The target was a DUF2141 domain-containing protein from Alphaproteobacteria.

Target sequence: MLANAATIPSTPDLGKAEGRCRPDEAGSSFEVQVKGLKDRIGTLKLEVYPANNTDFLADDNVLVSAGKTFRRVEVPVPASGPVRLCVRVPGPGDYAVSLLHDRDGNRKFGWRIDGIGFAGNPRLGFSKPSAEKASASVGSGPKTISIVMNYRRGLGVAPLASK

Starting nanobody, numbered sequentially along the chain: EVQLVESGGGLVQPGGSLTLSCAASGFTISDYFMAWYRQAPGKKRELVAYIDEDGDTAYMKSVKGRFTISRDNAKNSVYLQMNSLRAEDTAVYYCAAKENILSDAYWGQGTLVTVSS

Predicted complex (target, then binder):
Amino acid sequence: MLANAATIPSTPDLGKAEGRCRPDEAGSSFEVQVKGLKDRIGTLKLEVYPANNTDFLADDNVLVSAGKTFRRVEVPVPASGPVRLCVRVPGPGDYAVSLLHDRDGNRKFGWRIDGIGFAGNPRLGFSKPSAEKASASVGSGPKTISIVMNYRRGLGVAPLASK
Amino acid sequence: EVQLVESGGGLVQPGGSLTLSCAASGFTISDYFMAWYRQAPGKKRELVAYIDEDGDTAYMKSVKGRFTISRDNAKNSVYLQMNSLRAEDTAVYYCAAKENILSDAYWGQGTLVTVSS
């Protein structure tokens, strides 16, 4: 990138305006049902990326500066009841979606404390999933998806549900 | 610019001990999740032990209780103490650094550990 324009700084607000769902606004969106939360502390941060391995989980400012898809929704975990997030996307297609349960306020995934989930609910190990396994498709309107949160278990991360 | 250099491998008898070292340059390990992997001939590379930024650790089942990972941020180094070595521990051991669990890893070149009578 470069040139320069400016290198925009990474900030917590990048992607939020573009990702905001509004009443009566048509277009593609995901309604994300969050399952398997460990507790109700901290915040949830939902992010949307292009569905390719180069761009998946890339820095927000790099994606935005390059004119690529990046969307963000960040809210406190609701104290009770079902947990749902809505995020708008540019149009029909495939998108990689991540969800962070940031329990210590650092906005990064912390191995011991935080939760992580992805569209498609891929089995996680000790590395990120491929973009394909972390993606969902949407048409021209809203699409409901479920994300099951994963937390530390042994050498990796997994859902808390007992068998 | 980023470099990880492993050392301390060698030939050891079953039941013996070795300490592996990993010296990092080009970055400060204090901000990184550090790990040891191993790869035996004809097998896939497998995670052996992991230590996060806060010093919390995890181990593969077959080495838990025998191996200890540690970090020394002042020396920009990570260690693997291997005790009660067995023949199945024979492998090339690699140091790895990740900014977080979701990041790609930086890899060292590896150091060979052979456990043989």
């Amino acid at each position: 990138m470069l040139a320069n324009a400016a290198t925009i700084p990474s900030t917590p607000d990048l992607g939020k305006a573009e990702g905001r769902c509004r009443p009566d606004e048509a277009g593609s969106s995901f309604e994300v049902q969050v399952k398997g939360l460990k507790d109700r502390i901290g915040t949830l941060k939902l992010e949307v990326y292009p569905a390719n391995n180069t761009d998946f989980l890339a820095d927000d400012n790099v994606l935005v500066s390059a004119g690529k898809t990046f969307r963000r929704v960040e809210v406190p975990v609701p104290a009770s009841g079902p947990v749902r997030l809505c995020v708008r996307v540019p149009g029909p297609g495939d998108y990689a979606v991540s969800l962070l349960h940031d329990r210590d306020g650092n906005r990064k995934f912390g191995w011991r404390i935080d939760g992580i989930g992805f569209a498609g609910n891929p089995r996680l190990g000790f590395s990120k999933p491929s973009a394909e396994k972390a993606s969902a498709s949407v048409g021209s309107g809203p699409k409901t998806i479920s994300i099951v949160m994963n937390y530390r278990r042994g050498l990796g991360v997994a859902p808390l549900a007992s068998k | 610019e980023v470099q990880l250099v492993e050392s301390g491998g060698g030939l050891v008898q079953p039941g013996g001990s070795l300490t592996l070292s990993c010296a990092a340059s080009g970055f400060t390990i204090s901000d990184y999740f550090m790990a040891w992997y191993r790869q035996a001939p004809g097998k896939k590379r497998e995670l052996v032990a992991y230590i996060d930024e806060d010093g919390d650790t995890a181990y593969m089942k077959s080495v838990k209780g025998r191996f200890t990972i540690s970090r020394d941020n002042a020396k920009n180094s990570v260690y693997l103490q291997m005790n009660s070595l067995r023949a199945e521990d024979t492998a090339v051991y690699y140091c790895a650094a990740k900014e977080n669990i979701l990041s790609d890893a930086y890899w060292g070149q590896g150091t060979l550990v052979t456990v043989s009578s």

All structures and outcomes here were predicted by a structural model, and none was verified by measurement.

Step 1 made the mutation A58Y in CDR2 of the starting binder, the initial baseline. A58 had rested against target L155. The variant was predicted to show weaker binding than the baseline. The model could not place it reliably, though a tyrosine may have been too bulky beside this target loop.

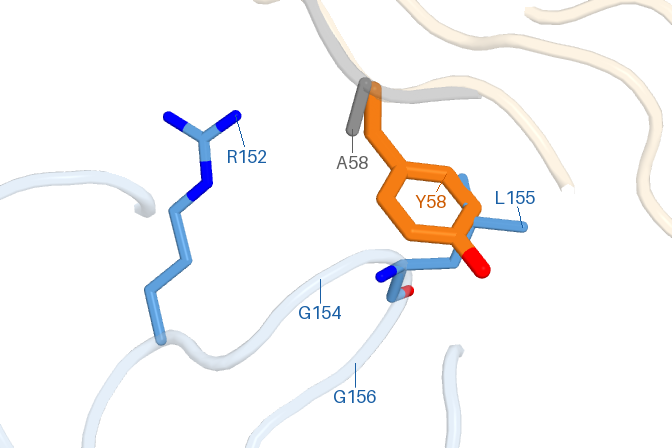
A58Y laid onto the earlier design's pose near target R152, G154, L155 and G156, with the old side chain gray, the new one orange and target residues blue. Only one of the repeated predictions is pictured each time, with dashes for its possible hydrogen bonds; the text follows the consensus of the predictions, so the two can differ.

Step 2 tried Y50L/L102D. In CDR2, Y50 had touched target W111 and F126, while L102 in CDR3 had met target L57, F118 and K128. All told, the variant bound more weakly in the model. No dependable pose emerged. A carboxylate among nonpolar groups was plausibly costly, but the two mutations could not be separated.

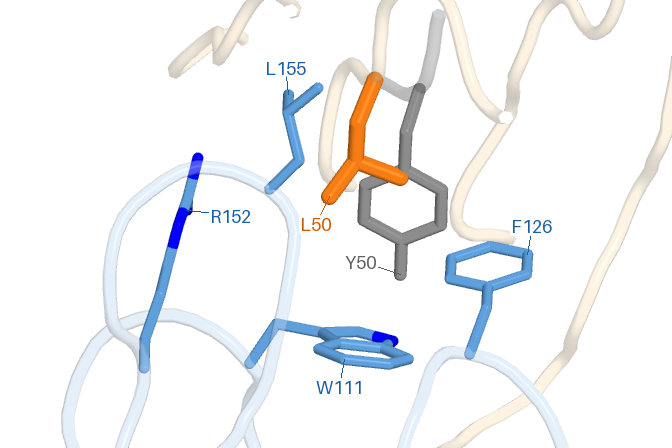
Y50L with target W111, F126, R152 and L155.

Step 3 introduced K98A/I101L in CDR3. K98 had hydrogen-bonded to the backbone of target F126, and I101 had lain against target F109, W111 and F126. This binder was a weaker predicted hit than the baseline. Its placement was uncertain. Either removing the lysine's hydrogen-bond donor or shifting the isoleucine's branch point could have been responsible.

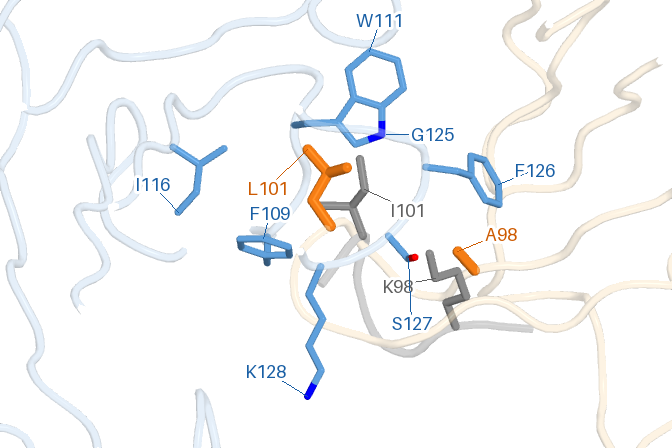
K98A/I101L with target F109, W111, I116 and G125 through K128.

Step 4 tested D104L in CDR3, where the aspartate had formed a salt bridge with target K128. With this mutation, binding was expected to weaken. The model settled on no clear arrangement, but leucine cannot pair with a charge, so losing the bridge was the likely cause.

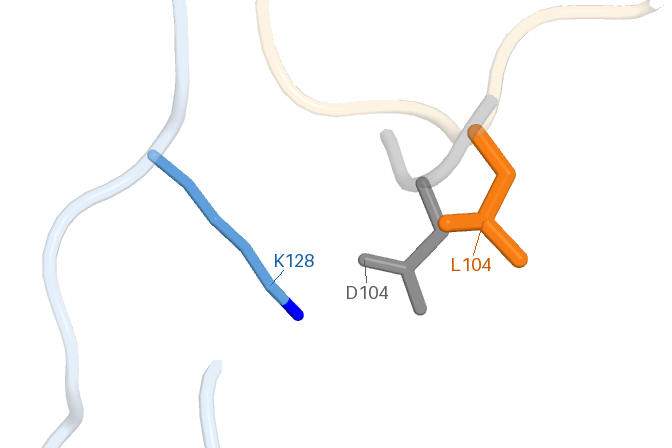
D104L with target K128.

Step 5 made Y59I/K98I. Y59 in CDR2 had only grazed target L155, while K98 had bonded to the target F126 backbone. What the pair produced was weaker predicted binding, and the starting design remained the baseline. New contacts could not be assigned. As in step 3, loss of the lysine was a possible but unisolated cause.

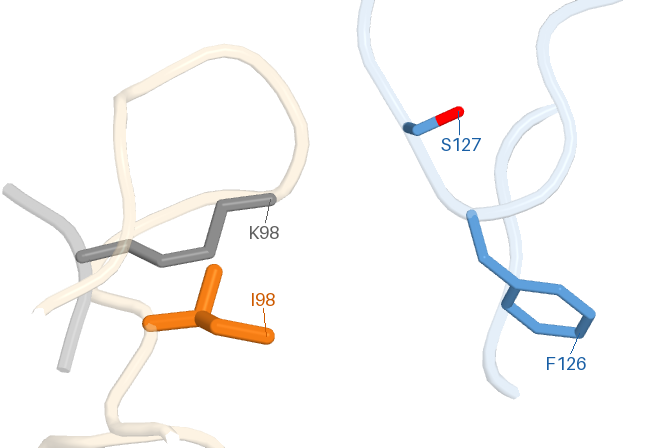
K98I with target F126 and S127.

Step 6 tried Y50N/D54E in CDR2. Y50 had leaned on target W111 and F126, and D54 had formed a salt bridge with target R112. The variant was predicted to show stronger binding and became the baseline. N50 touched target F126 and L155 and hydrogen-bonded to the L155 backbone, while E54 only brushed target R112. Binder A58 also gained contact with target G154, and binder K98 now packed against target F126. The new hydrogen bond and closer seating may have outweighed the lost bridge, although neither mutation was tested alone.

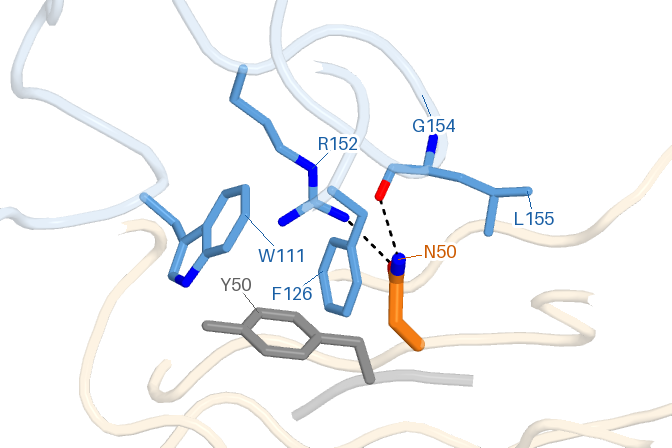
Y50N with target W111, F126, R152, G154 and L155.

Step 7 introduced F33S/K98S. F33 in CDR1 had contacted target W111 and F126, and K98 had both touched and hydrogen-bonded to target F126. Overall, the variant was computed to bind more weakly. Both serines kept those interactions. Binder E99 gained a backbone hydrogen bond to target W111 and binder I101 reached target I116 and S127, but binder framework residue L47 lost target F126. These contacts did not clearly explain the result. Perhaps the small serines covered too little aromatic surface.

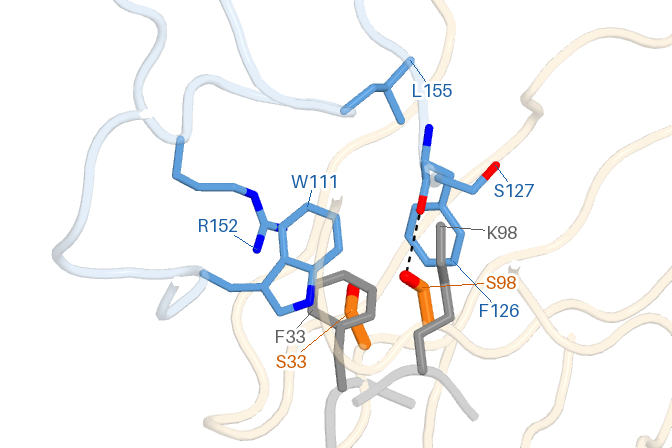
F33S/K98S with target W111, F126, S127, R152 and L155.

Step 8 tested N50K/E53M in CDR2. N50 had touched target F126 and L155 and bonded to the latter's backbone, whereas E53 had no consistent partner. The resulting binder was a weaker modelled hit than the baseline. It had no reliable pose. A long, charged lysine may have fitted poorly where the amide sat, though E53M could have contributed.

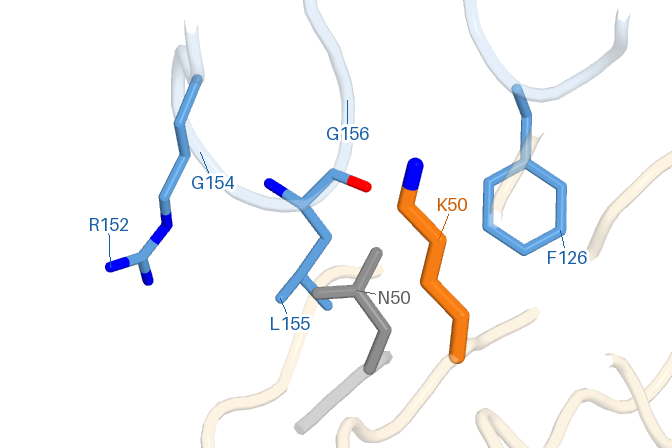
N50K with target F126, R152, G154, L155 and G156.

Step 9 made N50F alone, replacing the same asparagine beside target F126 and L155. With phenylalanine there, binding was predicted to weaken. The complex was poorly defined, but a phenyl ring cannot reproduce the amide's hydrogen bond, and nonpolar bulk apparently did not compensate.

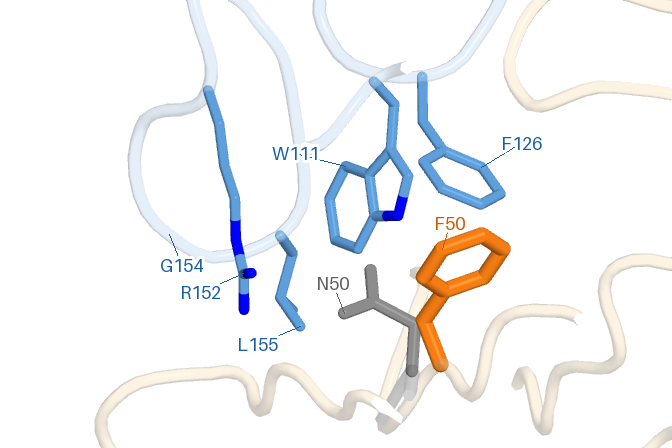
N50F with target W111, F126, R152, G154 and L155.

Step 10 tried A58H, where the alanine had sat against target G154 and L155. What it produced in the model was weaker binding. H58 touched target F126 and L155. Binder F33 and D52 gained target L155, and binder N100 gained target W111. However, binder F33 lost target F126, binder L47 lost target L155, and binder N50 lost its hydrogen bond. As suspected for tyrosine, a ring here probably crowded the target loop.

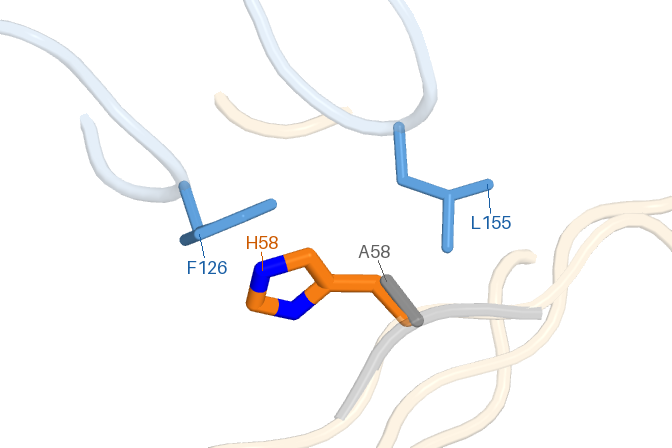
A58H with target F126 and L155, the old binder laid onto the new pose.

Step 11 introduced N50D, exchanging the amide that had bonded to the target L155 backbone for a carboxylate. All told, the variant was predicted to bind far more weakly. No trustworthy pose was obtained. Aspartate nearly matches asparagine in shape, so the likely problems were a missing hydrogen-bond donor and a charge buried beside target F126 and L155.

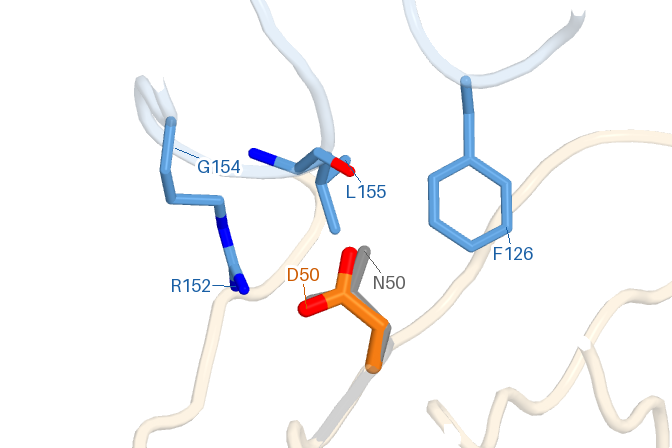
N50D laid onto the earlier design's pose, with target F126, R152, G154 and L155.

Step 12 tested N50S/Y59H. N50 had engaged target F126 and L155, while Y59 had made only glancing contact with target L155. This binder was a weaker predicted hit, leaving the step 6 design as the baseline. Its contacts were unresolved. Serine may have been too short to reach the target backbone, but an effect of Y59H could not be excluded.

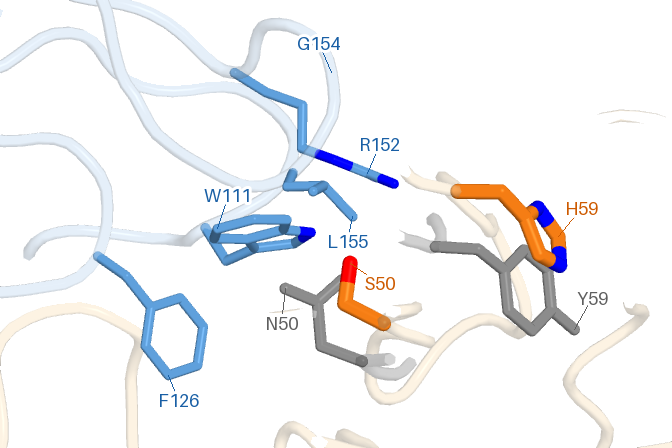
N50S/Y59H with target W111, F126, R152, G154 and L155.

Step 13 made F33Y/I101Y. F33 had met target W111 and F126, and I101 had nestled among target F109, W111, F126 and V157. With both tyrosines introduced, binding was expected to weaken. Each kept its predecessor's partners, and Y101 added target G125, S127 and K128, hydrogen-bonding to the G125 and S127 backbones. Binder D56 gained a backbone hydrogen bond to target R152, while binder L102 lost target I116. The longer contact list left the decline unexplained, though crowding or the cost of burying hydroxyls was possible.

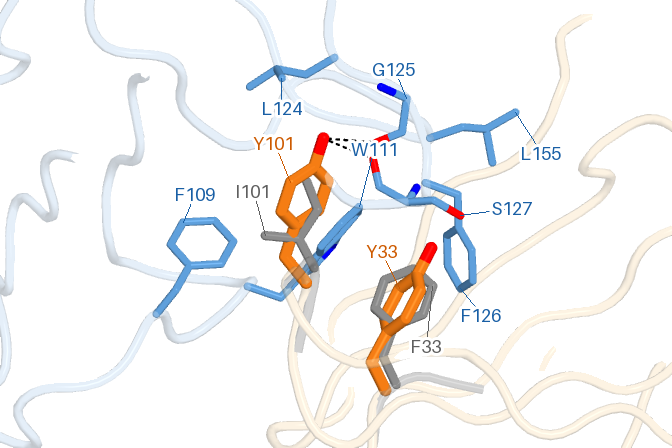
F33Y/I101Y with target F109, W111, L124 through S127 and L155.

Step 14 tried D31G/F33V in CDR1. D31 had formed a salt bridge with target K108, and F33 had pressed against target W111 and F126. What the pair produced was tighter predicted binding, and it became the baseline. G31 had no lasting target contact, while V33 kept both aromatic partners. A compact nonpolar side chain may have suited those rings better, or glycine may have relaxed the binder loop.

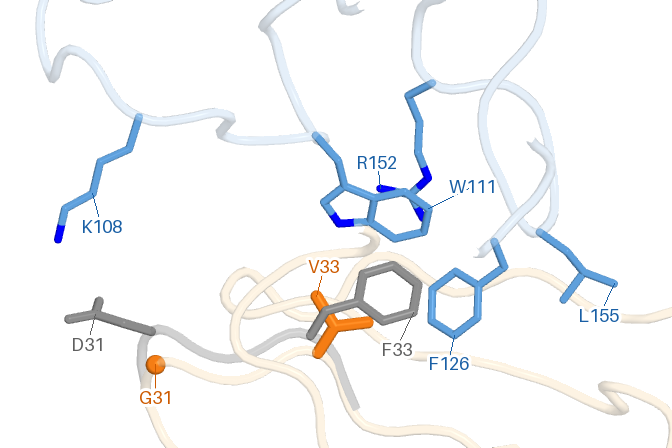
D31G/F33V with target K108, W111, F126, R152 and L155.

Step 15 introduced V33I, where the valine had touched target W111 and F126. The variant was predicted to show stronger binding than the baseline and replaced it. I33 had the same partners, so the contacts alone gave no explanation. Isoleucine keeps valine's β-branching and adds a carbon, which presumably filled the space more completely.

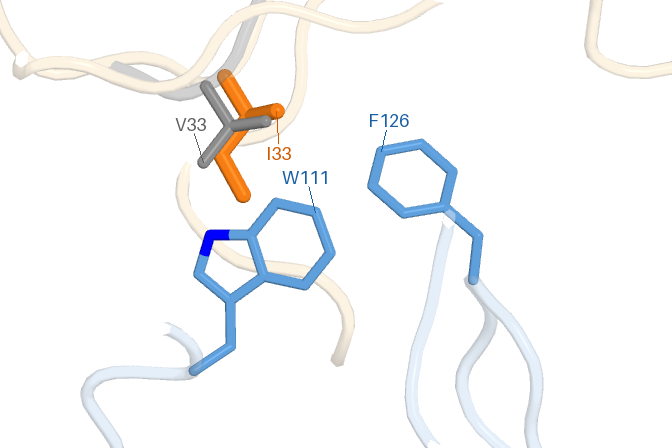
V33I with target W111 and F126.

The best design overall came from step 15 and carried D31G/F33I/Y50N/D54E. It was predicted to bind far better than the start, with moderate confidence in the modelled interface.

Final sequence: EVQLVESGGGLVQPGGSLTLSCAASGFTISGYIMAWYRQAPGKKRELVANIDEEGDTAYMKSVKGRFTISRDNAKNSVYLQMNSLRAEDTAVYYCAAKENILSDAYWGQGTLVTVSS

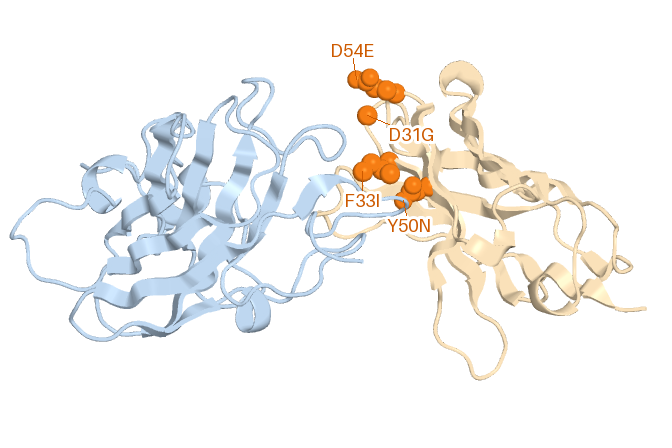
The whole final complex, with the target pale blue, the binder pale orange and side chains that differ from the start as orange spheres.

The predictions favored a binder that covered target W111 and F126 with medium-sized aliphatic side chains. Binder I33 and I101 touched both rings, and binder A35, Y37 and L47 further enclosed target F126. Binder L102 covered the neighboring patch of target L57, F109, I116 and F118. At the target's G154–L155 loop, the preference was for a neutral, hydrogen-bonding asparagine at binder position 50 and a small alanine at 58.

Around this core, the favored design kept binder K98 bonded to the target F126 backbone and binder D104 paired with target K128. Binder D52 and D56 formed salt bridges with target R112, and D52 also paired with target R152, although neither binder position was varied.

Single mutations argued against rings at binder position 58, leucine at 104, and phenylalanine or especially aspartate at 50. Paired mutations argued more tentatively against serine at 33, tyrosine at 33 or 101, a negative charge at 102, and replacing K98. Predicted binding appeared to depend more on side-chain fit and suitable polar partners than on accumulating contacts.